Target: Toxin-antitoxin system toxin component RelE family protein, from Bacteroidales (possibly one domain of it): MNYSITTSSYFDVAAKKLAKKYPSFKDDLVNFGKSLLENPKQGTELAPGIRKIRMAIKSKGKGKSGGARVITYNFITHEMDGEIVLLLIYDKEDASTAKVNVLKEIIKEEGYPIQ

Starting antibody Fv, heavy chain (HC) then light chain (LC), each numbered sequentially from its first residue: VH: EVQLQESGPSLVKPSQTLSLTCSVTGDSITSGFWSWIRKFPGNKLEYMGYISYDGSTYYHPSLKSRISITRDTSKNQYYLQLNSVTTEDTATYYCASTGQRVWGAGTTVTVSS VL: DIVLTQSPATLSVTPGDSVSLSCRASQSVLFLLHWYQQKSHESPRLLIKYAEILMSGIPSRFSGSGSGTDFTLSINSVETEDFGMYFCQQLVQEPYTFGGGTKLEIK

Structure prediction before any mutation:
């Protein structure tokens, strides 16, 4: 299974703000992306294909549990190809947890296949 | 291009059931989330609920005992039913697509004797 | 329910002025906040999704900013067609509540 990583428009807005807040964030995200390609099904599955994954922010100094949360959506594009969407990211301390139906609405709004 | 159009009565008597239809063109109601939203006199908007692509529903807690949202996928229509209406249910009713990207034109419903 | 408080309730301006409209949430809504414009006898129009993303066809004089609990809709050089009601909506949790609105009117 060959995965590529893409980002939603919401993820891009949030990531830009986190990158301004935390000096290490850009490098942390690169390392997170490598980890995600090695293990696409890590973290907690919230619904089919939708996962919540912890990401460390080194300059925050609190490990994975105290860093950021990334919501991902994985789907198959072709027989052996898939896509991992970085759907949302938020600082753990900003934790208002979007519910699964909210996440499904975002997936549809962004034009990704649902179910 | 996605378009939504509300239809139904403009006048309903207290204690009766308000029934509205949303007709959708340009997209399938088996894809996405399909909402009902109302605007009261005084410009207050209230999100009432939705029916999702798989037929599951969400209802605002204050309306849960009186509201029903259903669909007919063969007609690409979804419906609002609000039971036991009072004059406080007088509002303009809108249907809206996923993320409220597209809204219907709205239909004004007055609840009065 | 998440309460969205919009201020001011009414904003009276002359065309050409630049204005800012505030939306404050009772708890964090992350970036899941939309802005709508509603003119008299029209349906709401989505202006900005996810706090900052301008919808296609919306003039570039509109912009949004903020995250968490404090959000701003800015209009640079108000035009006569901009007068009407403006609403914010959070989409982080059901019910997807709206703010009370700001009326933008001609001075």
């Amino acid at each position: 299974m060959n995965y590529s990583i893409t980002t939603s428009s919401y993820f891009d807005v949030a990531a830009k703000k986190l990158a301004k807040k935390y000096p290490s964030f850009k490098d942390d995200l690169v390392n997170f992306g490598k980890s995600l390609l090695e293990n696409p099904k890590q973290g907690t599955e919230l619904a089919p294909g939708i996962r919540k994954i912890r990401m460390a922010i080194k300059s925050k100094g609190k490990g994975k549990s105290g860093g950021a949360r990334v919501i991902t959506y994985n789907f198959i594009t072709h027989e052996m190809d898939g896509e991992i969407v970085l759907l949302l990211i938020y600082d753990k301390e900003d934790a208002s947890t979007a519910k699964v139906n909210v996440l499904k609405e975002i997936i549809k709004e962004e034009g990704y296949p649902i179910q | 291009e996605v378009q939504l159009q509300e239809s139904g009565p403009s006048l309903v008597k207290p204690s009766q059931t308000l029934s509205l239809t949303c007709s959708v063109t340009g997209d399938s109601i088996t894809s996405g989330f399909w909402s009902w939203i109302r605007k009261f006199p005084g410009n207050k908007l209230e999100y009432m609920g939705y029916i999702s692509y798989d037929g599951s529903t969400y209802y605002h807690p204050s309306l849960k005992s009186r509201i029903s949202i259903t669909r007919d996928t063969s007609k690409n229509q979804y419906y609002l039913q609000l039971n036991s209406v009072t004059t406080e249910d007088t509002a303009t009713y809108y249907c809206a697509s996923t993320g409220q990207r597209v809204w219907g034109a709205g239909t004004t419903v007055t609840v009065s004797s | 329910d998440i309460v969205l408080t919009q201020s001011p309730a009414t904003l009276s301006v002359t065309p050409g002025d630049s204005v800012s409209l505030s939306c404050r949430a009772s708890q964090s809504v992350l970036f899941l906040l939309h802005w709508y414009q509603q003119k008299s006898h029209e349906s709401p129009r989505l202006l900005i999704k996810y706090a900052e993303i301008l919808m296609s066809g919306i003039p570039s004089r509109f912009s949004g900013s903020g995250s968490g609990t404090d959000f701003t809709l800015s209009i640079n050089s108000v035009e006569t067609e901009d007068f009407g009601m403006y609403f914010c909506q959070q989409l982080v949790q059901e019910p997807y509540t709206f703010g009370g609105g700001t009326k933008l009117e001609i001075k």

All the structures and binding outcomes here come from a structure prediction model; no assay has measured any of them.

Trial 1 was the edit V92F in LC CDR-L3. It was predicted to be advantageous, so F92 joined the baseline. V92 had rested against target A98, and F92 kept that same contact. The larger aromatic side chain probably offers more nonpolar surface to this small residue, though the contact list alone doesn't show a difference.

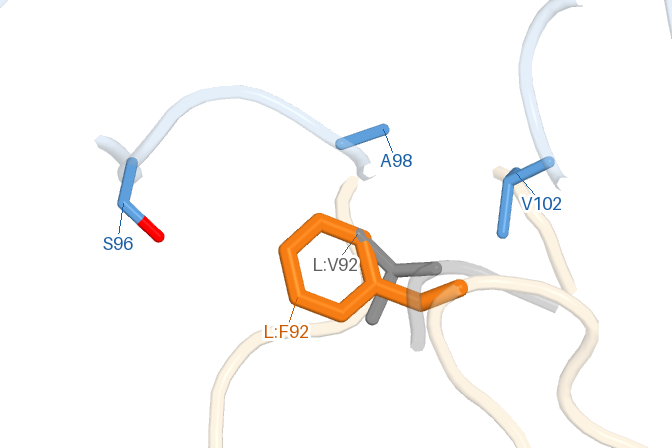
Close-up of LC V92F with target S96, A98 and V102; the old side chain is gray, the new one orange and the target's residues blue. In every panel, a dashed line is a polar contact in that particular model; the text counts only contacts that most of the models share.

Trial 2 was the edit E52D in LC CDR-L2. Predicted affinity fell sharply, and the baseline kept E52. That glutamate had touched target V13 and formed a salt bridge with target K17. With D52 the model no longer placed the complex with confidence, so there were no new contacts to compare. Aspartate carries the same charge on a shorter side chain, so reach is the likely problem.

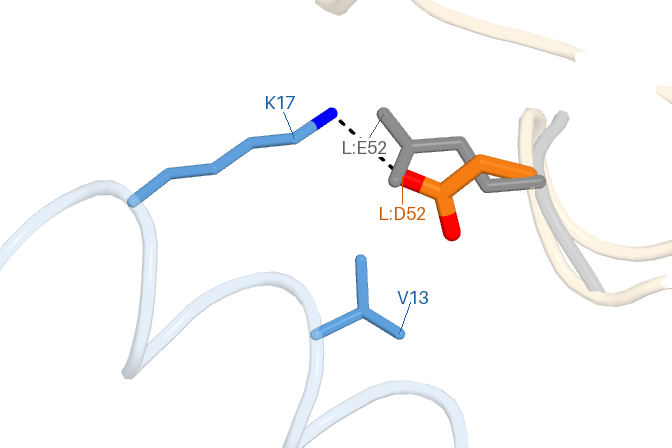
Close-up of LC E52D with target V13 and K17.

Trial 3 was the edit Y50F, also in LC CDR-L2. It was expected to hurt badly, and Y50 stayed. The tyrosine had lain against target Y10 and hydrogen-bonded to target E110. F50 keeps the aromatic ring but lacks the hydroxyl, and the model lost confidence in the binding pose. This suggests that the polar group matters here as well as the ring.

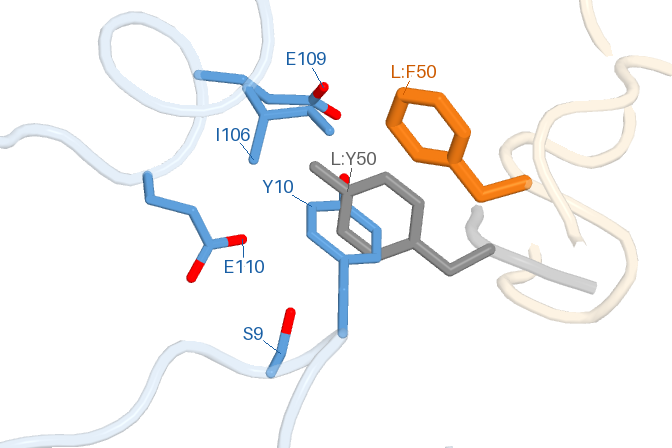
Close-up of LC Y50F with target S9, Y10, I106, E109 and E110.

Trial 4 was the edit E94Q in LC CDR-L3. Predicted affinity rose, and Q94 was carried forward alongside F92. Neither the old side chain nor the new one made more than a marginal contact with target N101. Elsewhere, HC Y50 gained a contact with target E105. The edit removes a negative charge at nearly constant size, but the contacts don't settle why that helped.

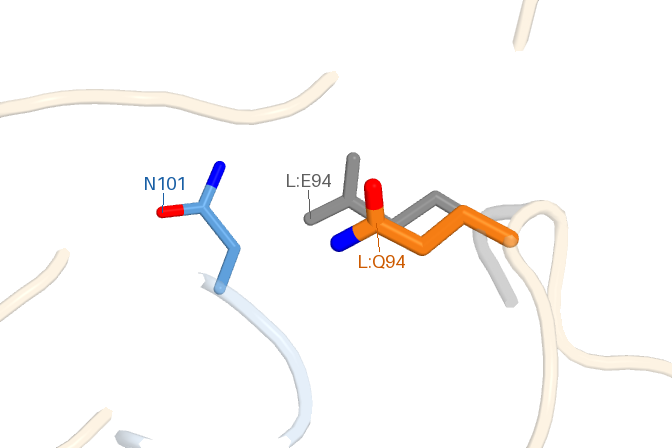
Close-up of LC E94Q with target N101.

Trial 5 was the edit E52D in LC CDR-L2 again, now on a baseline carrying F92 and Q94. It was again predicted to be severely damaging, and E52 remained. The glutamate's contact with target V13 and its salt bridge with target K17 were both in place beforehand, and once more D52 gave no dependable pose. The two changes carried in CDR-L3 did not make the shorter acid acceptable, which fits the same inference about reach.

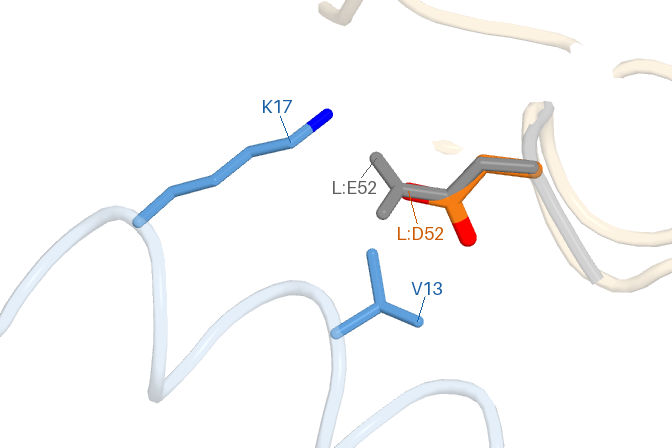
Close-up of LC E52D, in the updated baseline, with target V13 and K17.

Trial 6 was the edit F31W in LC CDR-L1. The variant was predicted to bind far more weakly, and the baseline was unchanged. F31 had touched target Y10, V13, A14 and K17, while its backbone hydrogen-bonded to Y10. W31 held on to Y10 and A14 and reached target Y90, but lost V13, K17 and the backbone hydrogen bond. LC F92 gained a contact with target S96, and HC Y50 lost the one with target E105. The bulkier indole was probably too large to keep the original arrangement.

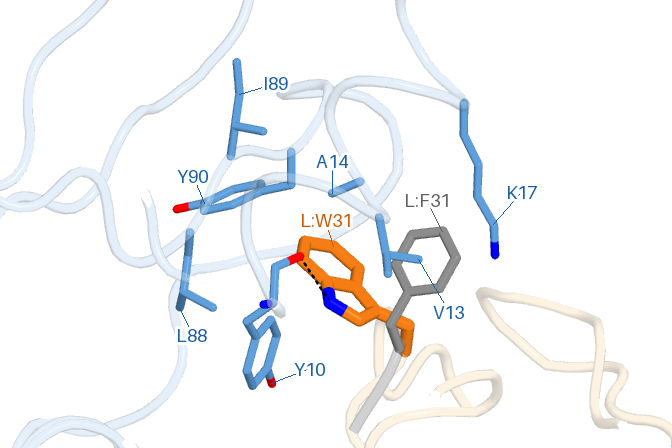
Close-up of LC F31W with target Y10, V13, A14, K17, L88, I89 and Y90.

Trial 7 was the edit Y96R in LC CDR-L3. A large drop in predicted affinity followed, so Y96 was retained. The tyrosine had contacted target V102 and E105 and hydrogen-bonded to E105. R96 formed a salt bridge with E105 but gave up V102. The new charge pairing evidently didn't compensate in the model, perhaps because the aromatic ring suited the nonpolar valine better.

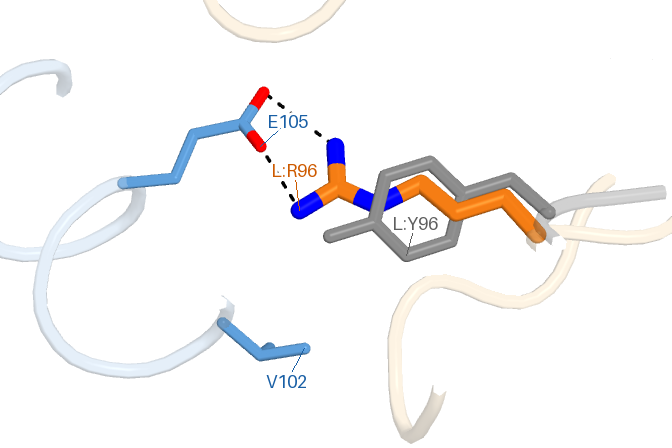
Close-up of LC Y96R with target V102 and E105.

Trial 8 was the edit T98S in HC CDR-H3. This was expected to hurt a great deal, and T98 stayed in the baseline. Threonine had touched target K108 and E109; serine lost K108 and kept only a faint contact with E109. The two residues share a hydroxyl, so the missing methyl group is the likeliest cause.

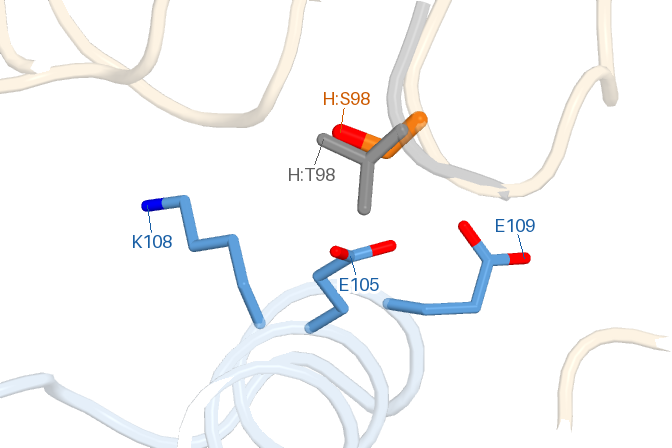
Close-up of HC T98S with target E105, K108 and E109.

Trial 9 was the edit Y50L in LC CDR-L2. It was predicted to be strongly damaging, and Y50 was kept. In this baseline the tyrosine touched target Y10 and hydrogen-bonded to target E109 and E110. L50 can do no side-chain hydrogen bonding, and the complex again lacked a confident pose. Like Y50F, the edit removes the hydroxyl; here the aromatic ring goes too.

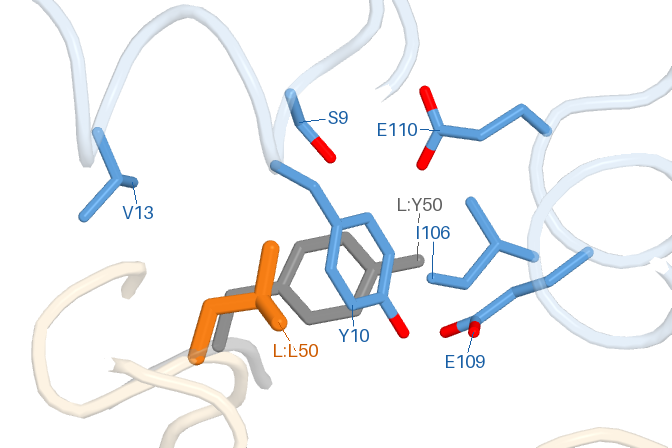
Close-up of LC Y50L with target S9, Y10, V13, I106, E109 and E110.

Trial 10 was the edit I53T in LC CDR-L2. Predicted affinity fell by a wide margin, and I53 was not replaced. Isoleucine had sat against target S9 and V13, whereas threonine lost S9 and retained only a slight contact with V13. A smaller, more polar side chain is probably a poor substitute beside that valine.

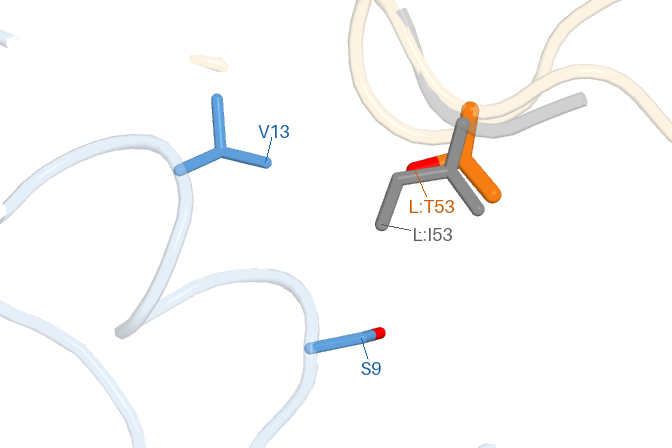
Close-up of LC I53T with target S9 and V13.

Trial 11 was the edit G99H in HC CDR-H3. The model expected much weaker binding, and G99 stayed. Glycine had made only a marginal contact with target E109, while H99 touched both E105 and E109. The added contacts therefore don't explain the loss. One possibility is that the loop has little room for a side chain here, but the contacts can't confirm it.

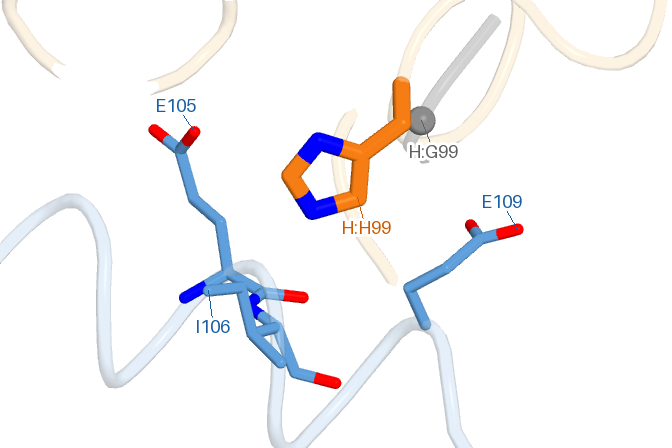
Close-up of HC G99H with target E105, I106 and E109.

Trial 12 was the edit Y53H in HC CDR-H2. It was predicted to be highly damaging, and the baseline held on to Y53. The tyrosine had rested on target I114, but H53 made no steady contact with the target. Histidine is smaller and more polar, which probably makes it a weaker partner for an isoleucine.

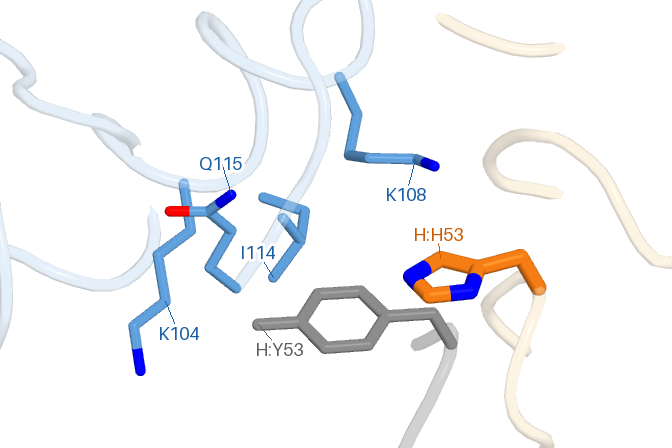
Close-up of HC Y53H with target K104, K108, I114 and Q115.

Trial 13 was the edit L32W in LC CDR-L1. Predicted binding became far weaker, and L32 remained. Leucine had contacted target Y10 and I106. With W32 the model could not settle on a reliable pose, so the replacement contacts are unknown. The extra bulk may simply not fit between the chains.

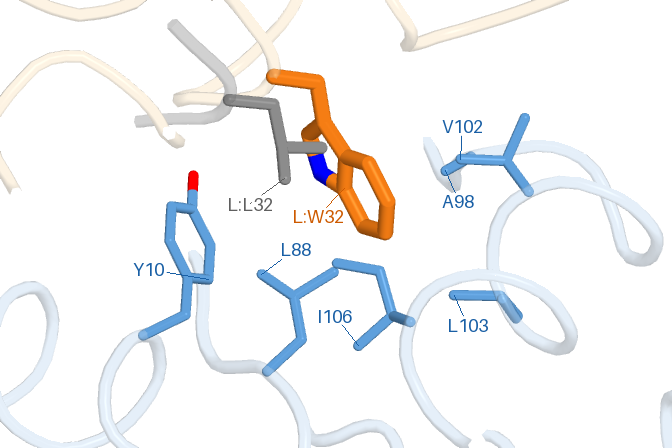
Close-up of LC L32W with target Y10, L88, A98, V102, L103 and I106.

Trial 14 was the edit F31L in LC CDR-L1. It was predicted to bind more tightly, and L31 entered the baseline with F92 and Q94. L31 preserved everything listed for F31: contacts with target Y10, V13, A14 and K17, plus the backbone hydrogen bond to Y10. LC S67 also gained a contact with K17. Leucine is nonpolar but smaller than phenylalanine, and a compact side chain may suit this site, in keeping with the loss seen for tryptophan.

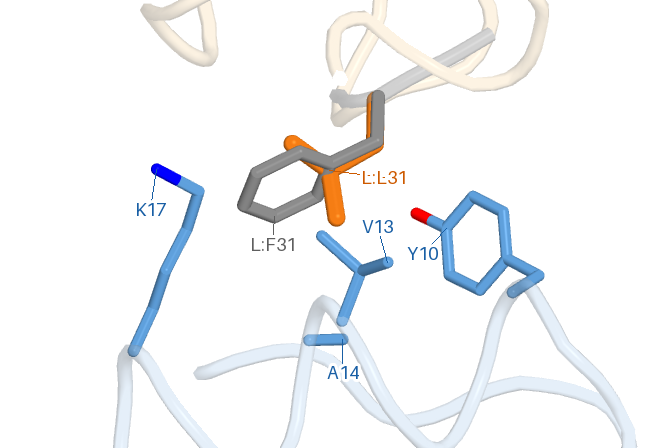
Close-up of LC F31L with target Y10, V13, A14 and K17.

Trial 15 was the edit Y50L in HC CDR-H2. It was predicted to be tolerated, with affinity about the same, and so Y50 stayed in the baseline. The tyrosine's contact with target E105 shrank to a marginal one with leucine. That contact seems to contribute little in the model, since weakening it made no clear difference.

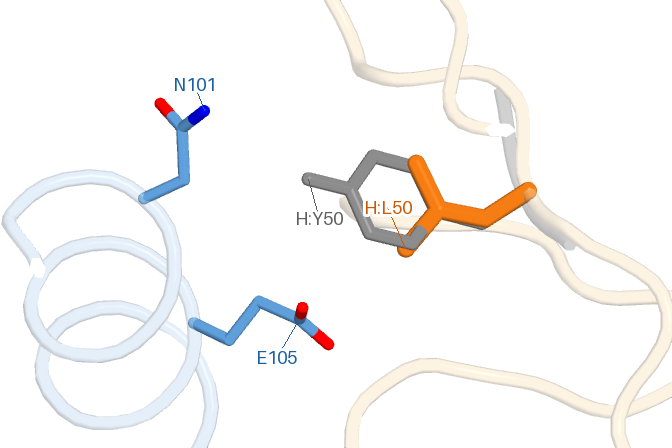
Close-up of HC Y50L with target N101 and E105.

Trial 16 was the edit Y50L in LC CDR-L2 once more, this time with L31 present. Predicted affinity fell, though less drastically than in the earlier test, and Y50 was kept. The tyrosine had touched target Y10 and E110 and hydrogen-bonded to E110. L50 retained only Y10, and LC F92 lost its contact with target T97. Losing the polar link to E110 is a plausible reason, consistent with the other edits tried here.

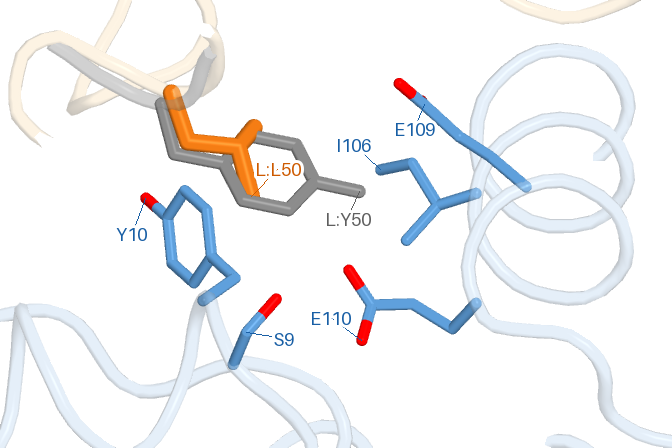
Close-up of LC Y50L, in the updated baseline, with target S9, Y10, I106, E109 and E110.

Trial 17 was the edit F33S in HC CDR-H1. The prediction was for weaker binding, and F33 stayed. Phenylalanine had touched target K104, E105 and K108; serine kept just a faint contact with E105. A small polar side chain probably cannot cover the same surface.

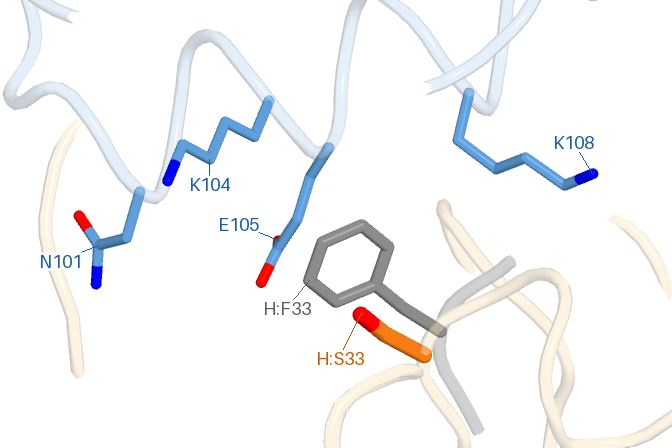
Close-up of HC F33S with target N101, K104, E105 and K108.

Trial 18 was the edit F33Y in HC CDR-H1. Predicted affinity was essentially unchanged, so the baseline kept F33. Y33 preserved the contacts with target K104, E105 and K108, although LC F92 lost its contact with target T97. The aromatic ring appears to be what this position needs, with the added hydroxyl neither clearly helping nor hurting.

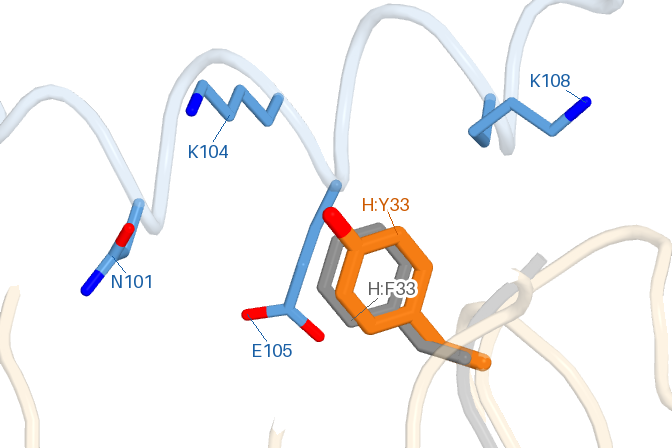
Close-up of HC F33Y with target N101, K104, E105 and K108.

The overall best was the baseline after trial 14, carrying LC V92F + E94Q + F31L. It was predicted to bind far more tightly than the starting design, with a confident interface: VH: EVQLQESGPSLVKPSQTLSLTCSVTGDSITSGFWSWIRKFPGNKLEYMGYISYDGSTYYHPSLKSRISITRDTSKNQYYLQLNSVTTEDTATYYCASTGQRVWGAGTTVTVSS VL: DIVLTQSPATLSVTPGDSVSLSCRASQSVLLLLHWYQQKSHESPRLLIKYAEILMSGIPSRFSGSGSGTDFTLSINSVETEDFGMYFCQQLFQQPYTFGGGTKLEIK

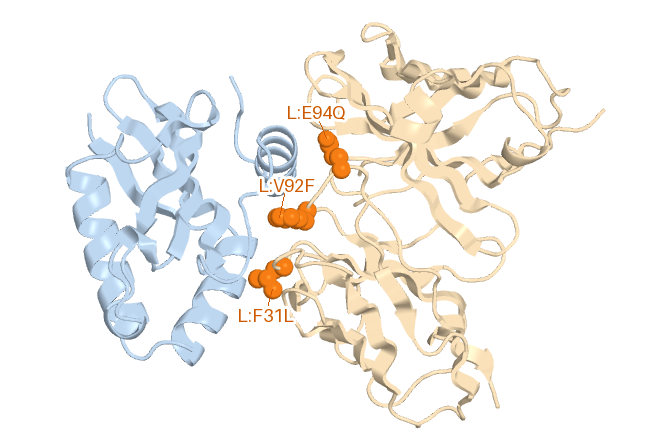
The whole final complex, with the target pale blue, the binder pale orange and the side chains that differ from the start shown as orange spheres.

For this target, the predictions favor a light chain that covers the nonpolar surface around Y10, V13, A14 and I106 while meeting the charges beside it. LC position 31 wants a nonpolar side chain of moderate size: leucine did better than phenylalanine, and tryptophan did much worse. LC L32 and I53 are best left as they are, avoiding tryptophan at the first and threonine at the second. LC E52 should keep both its charge and its length to pair with target K17. LC Y50 seems to need its hydroxyl, given that phenylalanine and leucine both lost out there.

In LC CDR-L3, phenylalanine at 92 and glutamine at 94 were each favored, the latter for reasons the contacts leave open. Tyrosine at 96 serves both target V102 and E105, and arginine's charge was no replacement.

On the heavy chain, position 33 calls for an aromatic side chain, either phenylalanine or tyrosine, and serine is one to avoid. Y53 near target I114 and T98 near K108 and E109 should stay, since histidine and serine respectively were costly. G99 is better without histidine, even though histidine added contacts. HC position 50 is more forgiving, with tyrosine and leucine predicted to be about equal. More broadly, extra contacts or a new salt bridge did not guarantee a better prediction; keeping the existing fit mattered more.